Side-chain chemistry at the interface of an antibody Fv and a heavy-metal-associated domain

An exposed β-sheet confronts a binder with aliphatic side chains interspersed among charged and polar groups, which are costly to strip of water unless they gain new partners. Such a surface formed the site on this target, a bacterial heavy-metal-associated domain-containing protein, and the binder was an antibody Fv. All structures, and all effects of mutations on binding, were computed rather than measured.

Target sequence: MRTEILKVTGMTCGGCVSIIENALRTVPGVSSVAVSLANQEAIVQFSEAQTSQEQLQSAIEKAGYGVAKSGLAAPVSAKGGCCA

Starting design: VH: QVQLVQSGAEVKKPGSSVKVSCKASGGTYRYLAISWVRQAPGQGLEWMGWIFINFSFTNYAQKFQGRVIITADESSNTAYMELNSLKSEDTAVYYCAKEKIEIDGETGRLTFGGFGIWGQGTMVTVSS VL: DIVLTQTPLSLPVSLGDQASISCRSSQSLLDDDDDSYLHWYLQKPGQSPKLLIYKVSNRASGVPDRFSGSGSGTDFTLKISRVEAEDLGVYFCSQQQGPLTVTFGAGTKLELK

Predicted structure:
Amino acid sequence: MRTEILKVTGMTCGGCVSIIENALRTVPGVSSVAVSLANQEAIVQFSEAQTSQEQLQSAIEKAGYGVAKSGLAAPVSAKGGCCA
Amino acid sequence: QVQLVQSGAEVKKPGSSVKVSCKASGGTYRYLAISWVRQAPGQGLEWMGWIFINFSFTNYAQKFQGRVIITADESSNTAYMELNSLKSEDTAVYYCAKEKIEIDGETGRLTFGGFGIWGQGTMVTVSS
Amino acid sequence: DIVLTQTPLSLPVSLGDQASISCRSSQSLLDDDDDSYLHWYLQKPGQSPKLLIYKVSNRASGVPDRFSGSGSGTDFTLKISRVEAEDLGVYFCSQQQGPLTVTFGAGTKLELK
């Protein structure tokens, strides 16, 4: 079991939180998810035997958001429609 | 110089609820994880659950699942533990404790260094 | 649930003795990065617990070097090279493994004989 923080880009409102949480919960091996709008981060607990960081990143990207690493990712304003 | 200050002692009747507060002060907090640990008189330590305040992310010990609710006020760095349906065996000192968390800046992996800072404890007595 | 078994439950000593306390886990605490989240605490009478050793062998800030931790997998040991009066009290081991849950050993009372 591993716990990681993912820096999420493109999150501007509370509706984004639910979308990102739901996307991450669909990844096999994820046991717990929480998203902080204020921190622009997700905390994820997962089984490293079933889940990779790439799968978590892919789930966020498919939901319409970005994942930053080392703070190099450009700000992404595109949203999965959470603030319509 | 981080400190955890808890609310005062309480006397409760069986079947009621108690809510204990734990305020973190003396530091700046991006990542604040608070655990609740209780100790019945003459007994050992029993972990109840924890909260990662900035995420409202909680985990509970199975024994307390359904009876304990851990919440937080992010703006005041205060955690709360509410224990419902109190019984005489819930008489204990309730501690909050801050987890030492290290985060790998490249991977985001969290590692855990134990409870380095403890509150003073809150005695909760359940008697008829 | 991971069960931690401490032995002995009571350890009478004379000041200046070496003391050794065991903590055995019901399952391995070794993770993929060879970390084990096995910690040791001292609780003196009337006080909150105090962290002594974290992640098996690392001394917390302000902890004297007469305290050392060792072990791997399921078997862990806390040693005190020369017991002083301030070391008396109850020692607890704890662990975090799996879904961020914590368990404690039952405690070992270090006391004067």

Numbering is sequential along each chain and follows no antibody scheme. Binder residues are marked heavy or light, and unmarked residues belong to the target. Each mutant was made from and compared with the running best, initially the starting design.

The first mutant combined heavy F55S with light D33P. Heavy Phe55 had rested against Ala34, Ser36, Glu41, Ala42 and Ile43, and light Asp33 had formed a salt bridge with Arg2. Predicted binding was far weaker. The complex could not be modelled reliably, and loss of the aromatic ring, the charge pair or both may have been responsible.

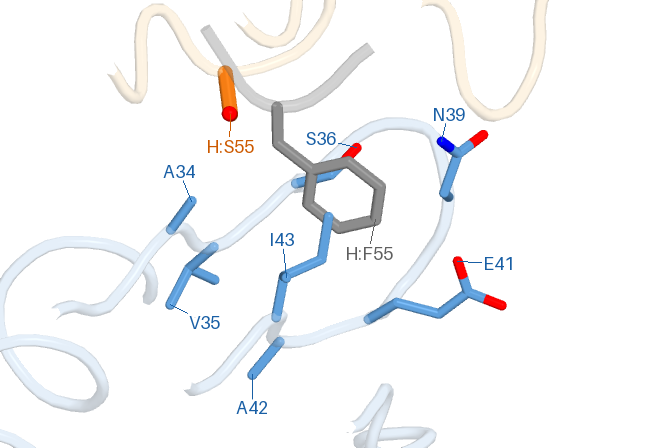
Heavy F55S is shown with the old side chain gray, the new one orange, and target residues including Ala34, Ser36 and Ile43 blue. These views use one predicted model apiece and draw its polar contacts as dashes; the discussion ignores those that don't recur across predictions.

Heavy N54D/G108I was tested with light D32E. Heavy Asn54 and heavy Gly108 had hydrogen-bonded through their backbones to Ser36 and Ile5, respectively, while light Asp32 lay against Glu48. The combination was predicted to impair binding. Heavy Ile108 kept its bond and light Glu32 gained bonds to Met1 and Ser47, but the bonds to Ser36 and from heavy Thr107 to Gln53 disappeared, perhaps outweighing those gains.

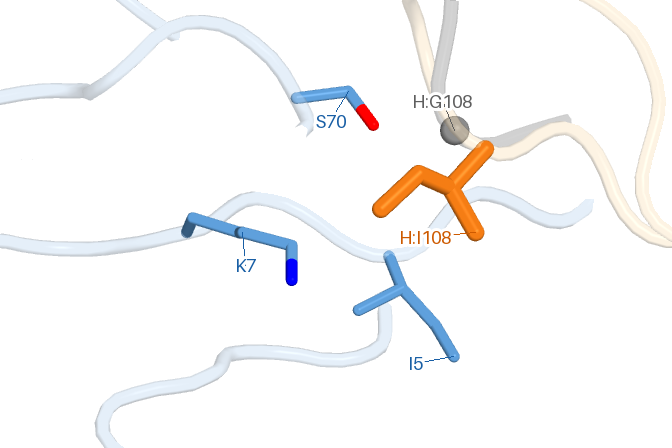
Heavy G108I is shown with target Ile5, Lys7 and Ser70.

Heavy L110I altered a CDR-H3 residue that paired with the Thr3 backbone and lay along Thr3, Glu4 and Ile5. Predicted affinity was essentially unchanged. Isoleucine preserved the backbone bond and exchanged contact with Glu4 for Ile43, apparently an even trade.

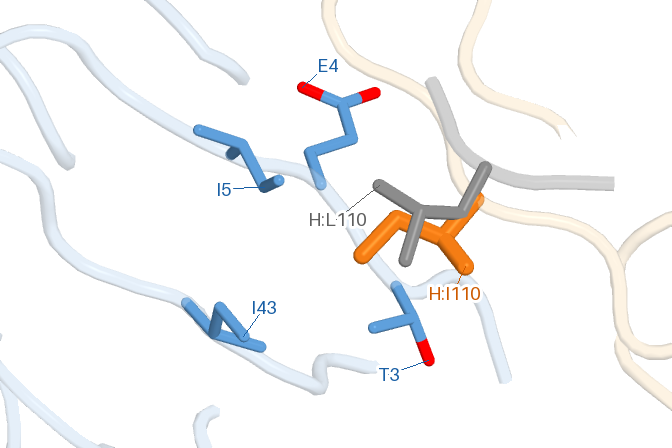
Heavy L110I is shown with target Thr3, Glu4, Ile5 and Ile43.

Heavy L110I was then combined with light G98N/P99F, at positions that had only grazed Met1 and Gln45, respectively. Predicted binding remained about the same. Light Phe99 reached Thr3, Ser32 and Gln45, and light Asn98 brushed Gln45, but the added contact brought no evident net benefit.

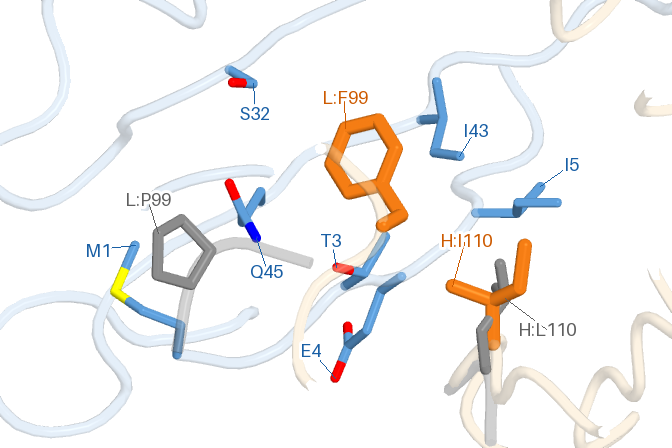
Heavy L110I and light P99F are shown with target residues including Thr3, Ile5, Ser32 and Gln45.

Heavy Y31V/F55E replaced two aromatic residues: heavy Tyr31, which contacted Ile5 and hydrogen-bonded to Glu41, and heavy Phe55, which covered the patch around Ala34 and Ile43. The pair was predicted to destabilize the complex severely. No dependable binding geometry emerged. Besides removing both rings, the mutations may have placed a repulsive carboxylate near Glu41.

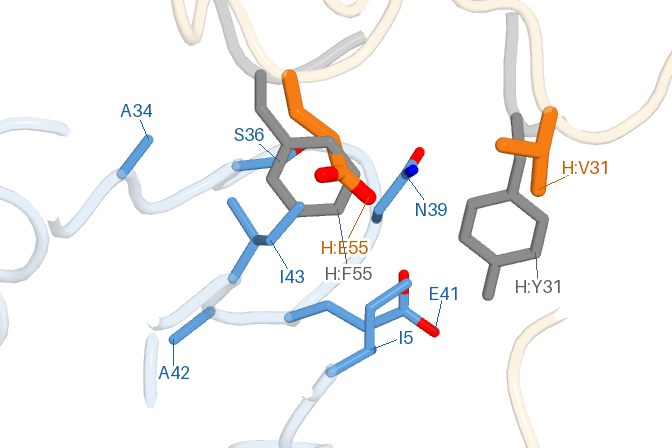
Heavy Y31V/F55E is laid onto the earlier design's pose, beside target residues including Ile5, Glu41 and Ile43.

Heavy T58I/L110I joined a position without persistent target contact to the one lying along Thr3, Glu4 and Ile5. Predicted affinity increased, and this mutant became the running best. Heavy Ile110 added Ile43 to its contacts, heavy Ile103 met Ile5, and heavy Arg30 settled against Asn39. Because heavy L110I alone had been neutral, heavy T58I probably contributed, although it still made no steady contact and any effect was presumably indirect.

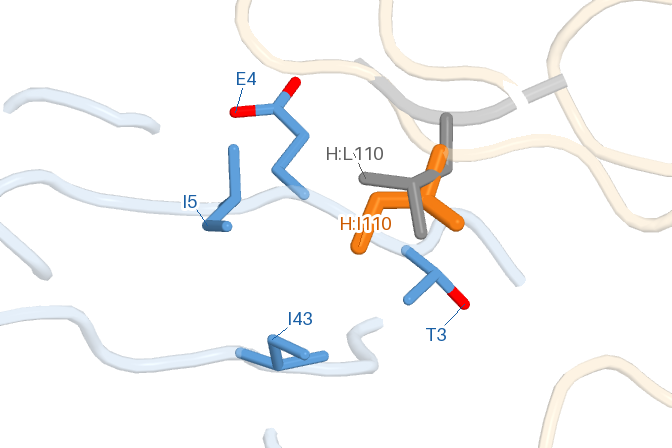
Heavy L110I is shown beside target Thr3, Glu4, Ile5 and Ile43.

Heavy G108K/I110V/F112P changed the glycine bonded to Ile5, the newly installed isoleucine, and a phenylalanine touching Thr3. Predicted binding was weaker. The backbone bonds survived, but heavy Val110 fell short of Ile43 and heavy Pro112 left Thr3, suggesting a cost from reduced nonpolar contact.

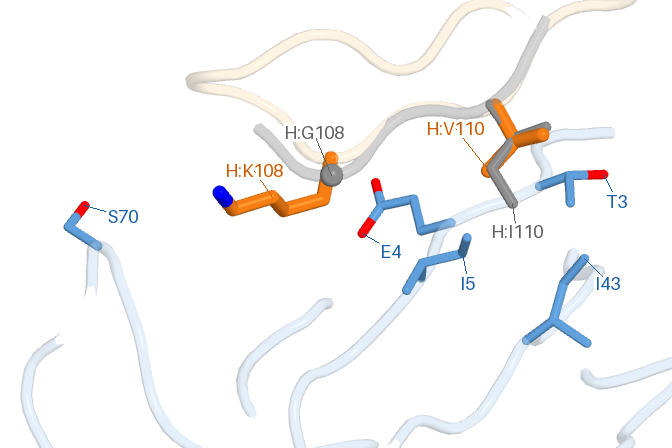
Heavy G108K/I110V is shown with target residues including Thr3, Ile5 and Ile43.

Heavy Y31F/T107I/G108A altered the tyrosine bonded to Glu41, a threonine then only skimming Arg2, Glu4 and Gln53, and the glycine paired with Ile5. Predicted affinity decreased sharply. Heavy Phe31 contacted Ile5 and Ile43 but lacked the hydroxyl for Glu41, and heavy Arg30 lost contacts with Asn39. Heavy Ala108 kept its backbone bond. The missing hydroxyl was a plausible cause, though it was not tested separately.

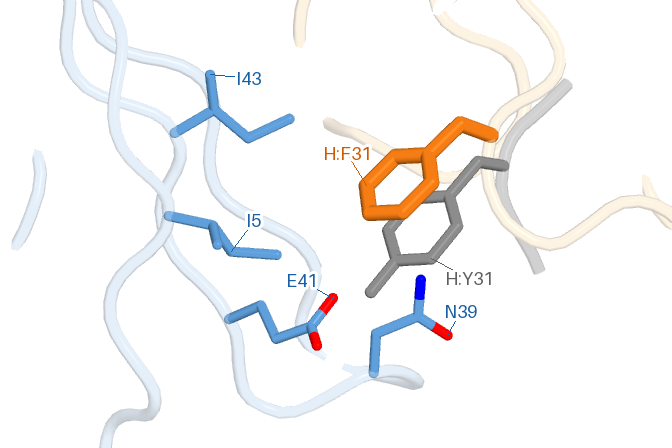
Heavy Y31F is shown with target Ile5, Asn39, Glu41 and Ile43.

Light P99F, now on its own, replaced a CDR-L3 proline resting on Gln45. It was predicted to improve binding and was carried forward. The phenylalanine lay against Thr3 and Ile43 while its backbone hydrogen-bonded to Gln45. These interactions probably supplied the gain, but the earlier neutral combination containing light P99F suggested that the benefit depended on other residues.

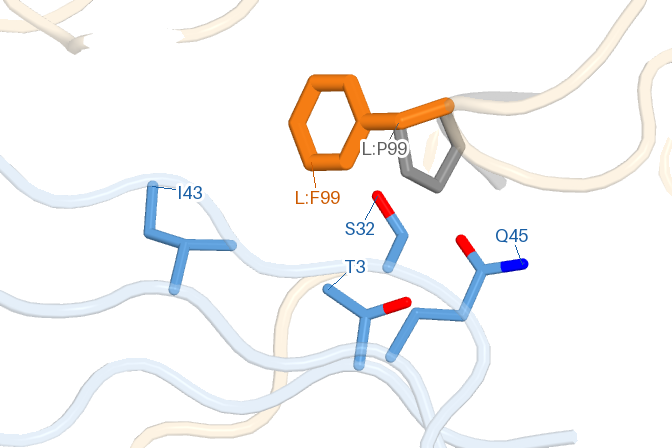
Light P99F is shown with target Thr3, Ser32, Ile43 and Gln45.

Heavy R30K was paired with light D32E. The arginine had engaged Asn39 and formed a salt bridge with Glu41, and the aspartate had touched Met1 and Glu48. Predicted affinity hardly moved, and neither mutation was kept. Heavy Lys30 retained the salt bridge but approached Lys7, and light Glu32 bonded to Met1 but sat near Glu48, so like charges may have offset any gains.

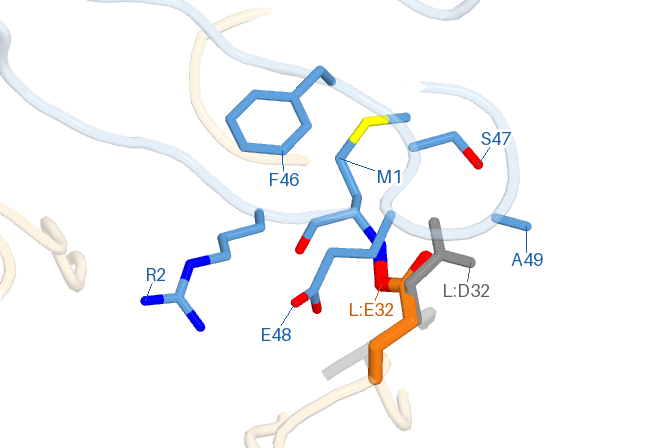
Light D32E is shown with target residues including Met1, Ser47 and Glu48.

Heavy F57W/R109K was combined with light G98D. Heavy Phe57 had contacted Ala34, heavy Arg109 had lain against the like-charged Arg2, and light Gly98 had scarcely reached Gln45. The mutant was predicted to stabilize the complex and became the running best. Heavy Trp57 spanned Ser32, Ala34 and Ile43, the light Asp98 backbone bonded to Gln45, and heavy Lys109 stayed beside Arg2. Broader coverage by the indole may have helped, but the individual contributions were unresolved.

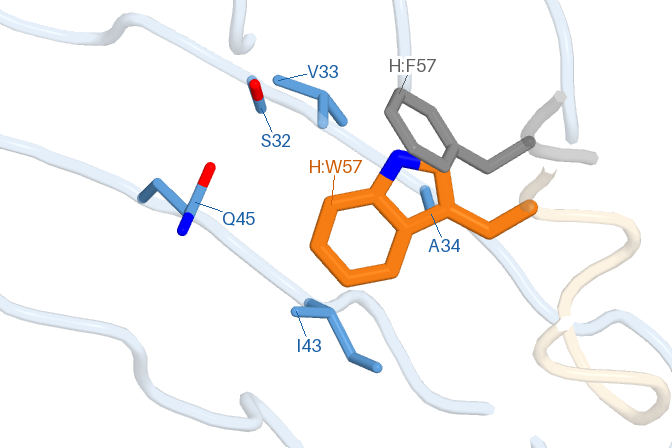
Heavy F57W is shown with target residues including Ser32, Ala34 and Ile43.

Heavy Y31P/F52W/N54F replaced the tyrosine at Ile5 and Glu41, a phenylalanine on Ile43, and the asparagine whose backbone bonded to Ser36. It was predicted to impair binding greatly. The binder could not be placed with confidence, leaving no contacts to explain the result. Loop distortion by proline and crowding by the larger rings were both possible.

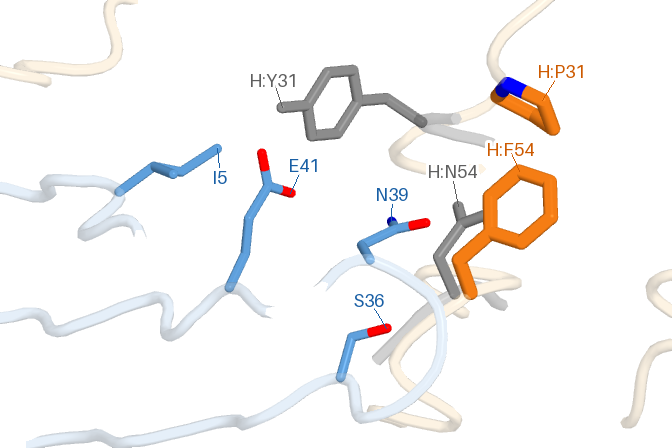
Heavy Y31P/N54F is shown with target Ile5, Ser36, Asn39 and Glu41.

Heavy G113L was introduced with light D32S. The glycine had no lasting target contact, whereas the aspartate touched Met1, Arg2 and the similarly charged Glu48. Predicted binding was stronger, and both mutations were retained. Light Ser32 hydrogen-bonded to Glu48, plausibly relieving repulsion between carboxylates. Heavy Leu113 did not engage the target, although an indirect contribution could not be excluded.

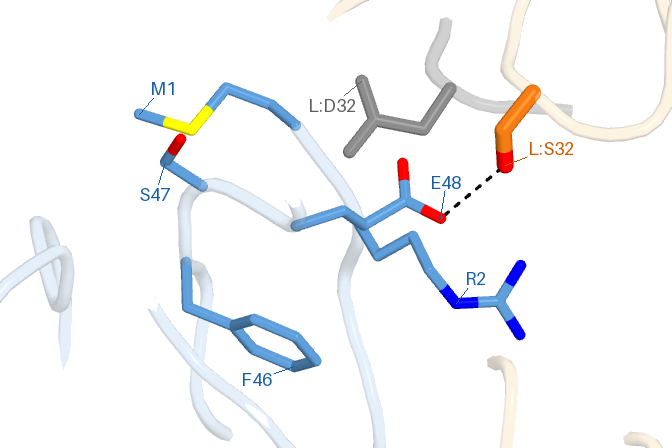
Light D32S is shown with target residues including Met1, Arg2 and Glu48.

Heavy K109Y/I110H with light D98Y changed the lysine beside Arg2, the isoleucine on Thr3, Glu4 and Ile43, and the aspartate bonded to Gln45. Predicted affinity decreased steeply. Heavy Tyr109 spread toward Phe46 and Glu48, but heavy His110 lost Ile43, light Tyr98 lost the Gln45 bond, and heavy Arg30 parted from Asn39. The binder shifted, suggesting that these larger rings did not all fit the previous orientation.

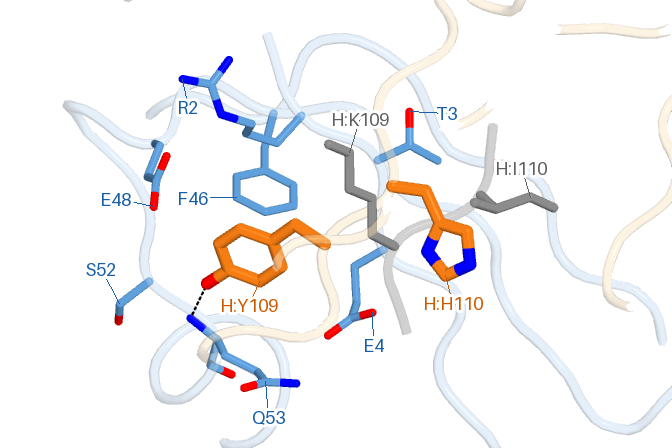
Heavy K109Y/I110H is shown with target residues including Arg2, Thr3, Phe46 and Glu48.

Heavy Y31I/T107N replaced the tyrosine contacting Ile5 and Glu41 and the threonine whose backbone bonded to Gln53. It was predicted to destabilize the complex. Heavy Asn107 preserved the Gln53 bond, whereas heavy Ile31 touched only Ile5 and heavy Arg30 lost contacts with Asn39. The losses in CDR-H1 seemed the likelier cause.

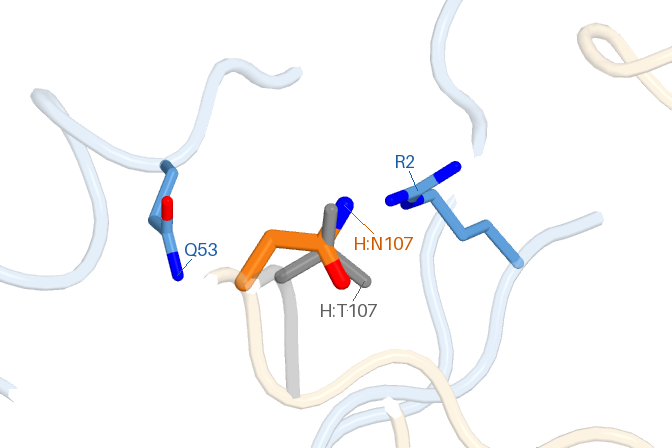
Heavy T107N is shown with target Arg2 and Gln53.

Heavy F55W/G105N/K109R altered the ring covering Ala34, Val35, Ser36, Glu41 and Ile43, a glycine without stable contact, and the lysine next to Arg2. Predicted binding was much weaker. Heavy Trp55 kept the old contacts and added Ala42, and the other two positions changed no contacts, but backbone bonds from heavy Arg30 to Asn39 and heavy Asn54 to Ser36 were lost. The bulkier indole may have displaced its neighbours.

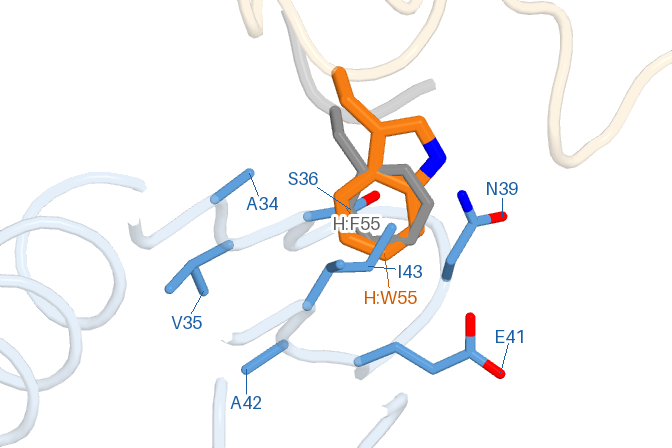
Heavy F55W is shown with target residues including Ala34, Ser36, Ala42 and Ile43.

Heavy Y31P alone replaced the tyrosine that lay against Ile5 and bonded to Glu41. It was predicted to impair binding severely. Proline made no sustained contact, and neighbouring hydrogen bonds to Asn39 and Ser36 also disappeared. The loss was attributable to this position, though it could have reflected proline's backbone constraint as well as the missing phenol.

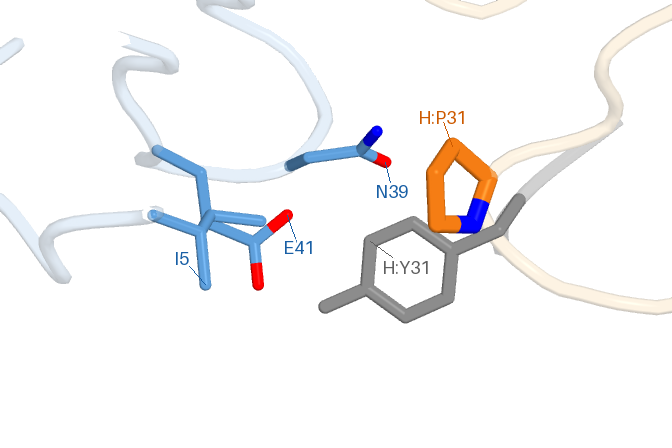
Heavy Y31P is shown with target Ile5, Asn39 and Glu41.

Heavy Y31V/G105S/G108D changed the same tyrosine, the noncontacting glycine, and the glycine paired with Ile5. Predicted affinity decreased. Heavy Asp108 kept the backbone pairing and bonded to Gln53 in place of heavy Thr107, while heavy Ser105 brushed Ser70. Heavy Val31 only grazed Ile5 and Ile43, again pointing to the lost tyrosine interactions as a likely cost.

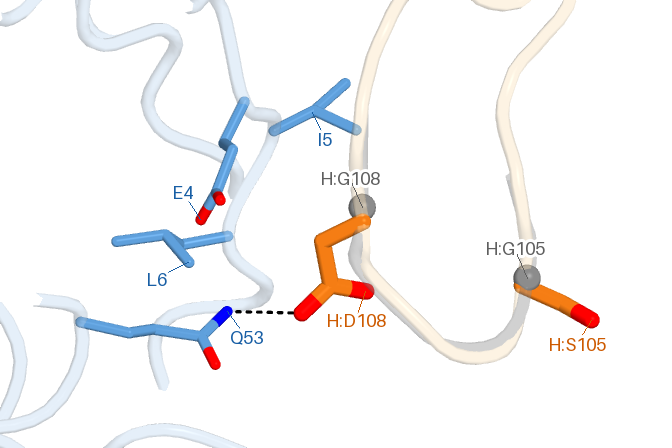
Heavy G105S/G108D is shown with target Glu4, Ile5, Leu6 and Gln53.

The best design overall carried heavy F57W/T58I/R109K/L110I/G113L and light D32S/G98D/P99F. Its predicted binding was far stronger than that of the starting design, and its interface was modelled with confidence.

Final design: VH: QVQLVQSGAEVKKPGSSVKVSCKASGGTYRYLAISWVRQAPGQGLEWMGWIFINFSWINYAQKFQGRVIITADESSNTAYMELNSLKSEDTAVYYCAKEKIEIDGETGKITFLGFGIWGQGTMVTVSS VL: DIVLTQTPLSLPVSLGDQASISCRSSQSLLDSDDDSYLHWYLQKPGQSPKLLIYKVSNRASGVPDRFSGSGSGTDFTLKISRVEAEDLGVYFCSQQQDFLTVTFGAGTKLELK

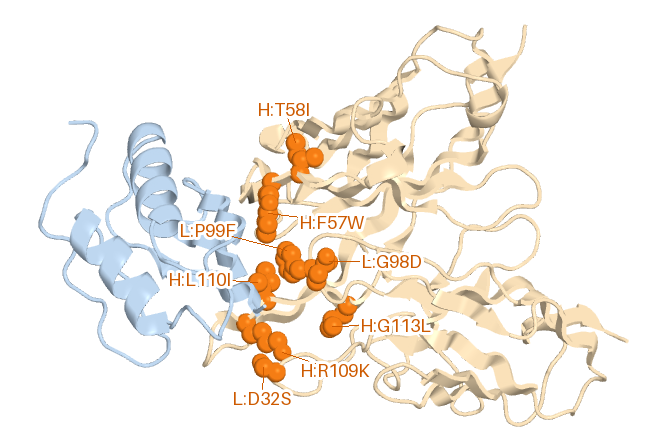
The final complex is shown with the target pale blue, the binder pale orange, and side chains that differ from the start as orange spheres.

Taken together, the predictions favored aromatic coverage of the sheet around Ile5, Ala34 and Ile43, with polar partners for the adjoining charges. Tyrosine was preferred at heavy 31, offering a ring to Ile5 and a hydroxyl to Glu41, beside a basic residue at heavy 30. The favored design placed phenylalanine at heavy 52, heavy 55 and light 99, and tryptophan at heavy 57. Along the strand from Thr3 to Ile5, it paired backbones through glycine at heavy 108 and isoleucine at heavy 110, where leucine had been comparable. At the rim, it offered neutral light Ser32 to Glu48 and acidic light Asp33 to Arg2.

The predictions disfavored replacing heavy Tyr31, most directly with proline. Predicted binding was also weaker in mutants with polar or larger residues at heavy 55, substitutions at heavy 54 or heavy 108, or valine or histidine at heavy 110, although these occurred only in combinations and remained tentative cautions. Added contact was generally not favored when it came at the expense of hydrogen bonds to Ser36, Asn39 or Glu41.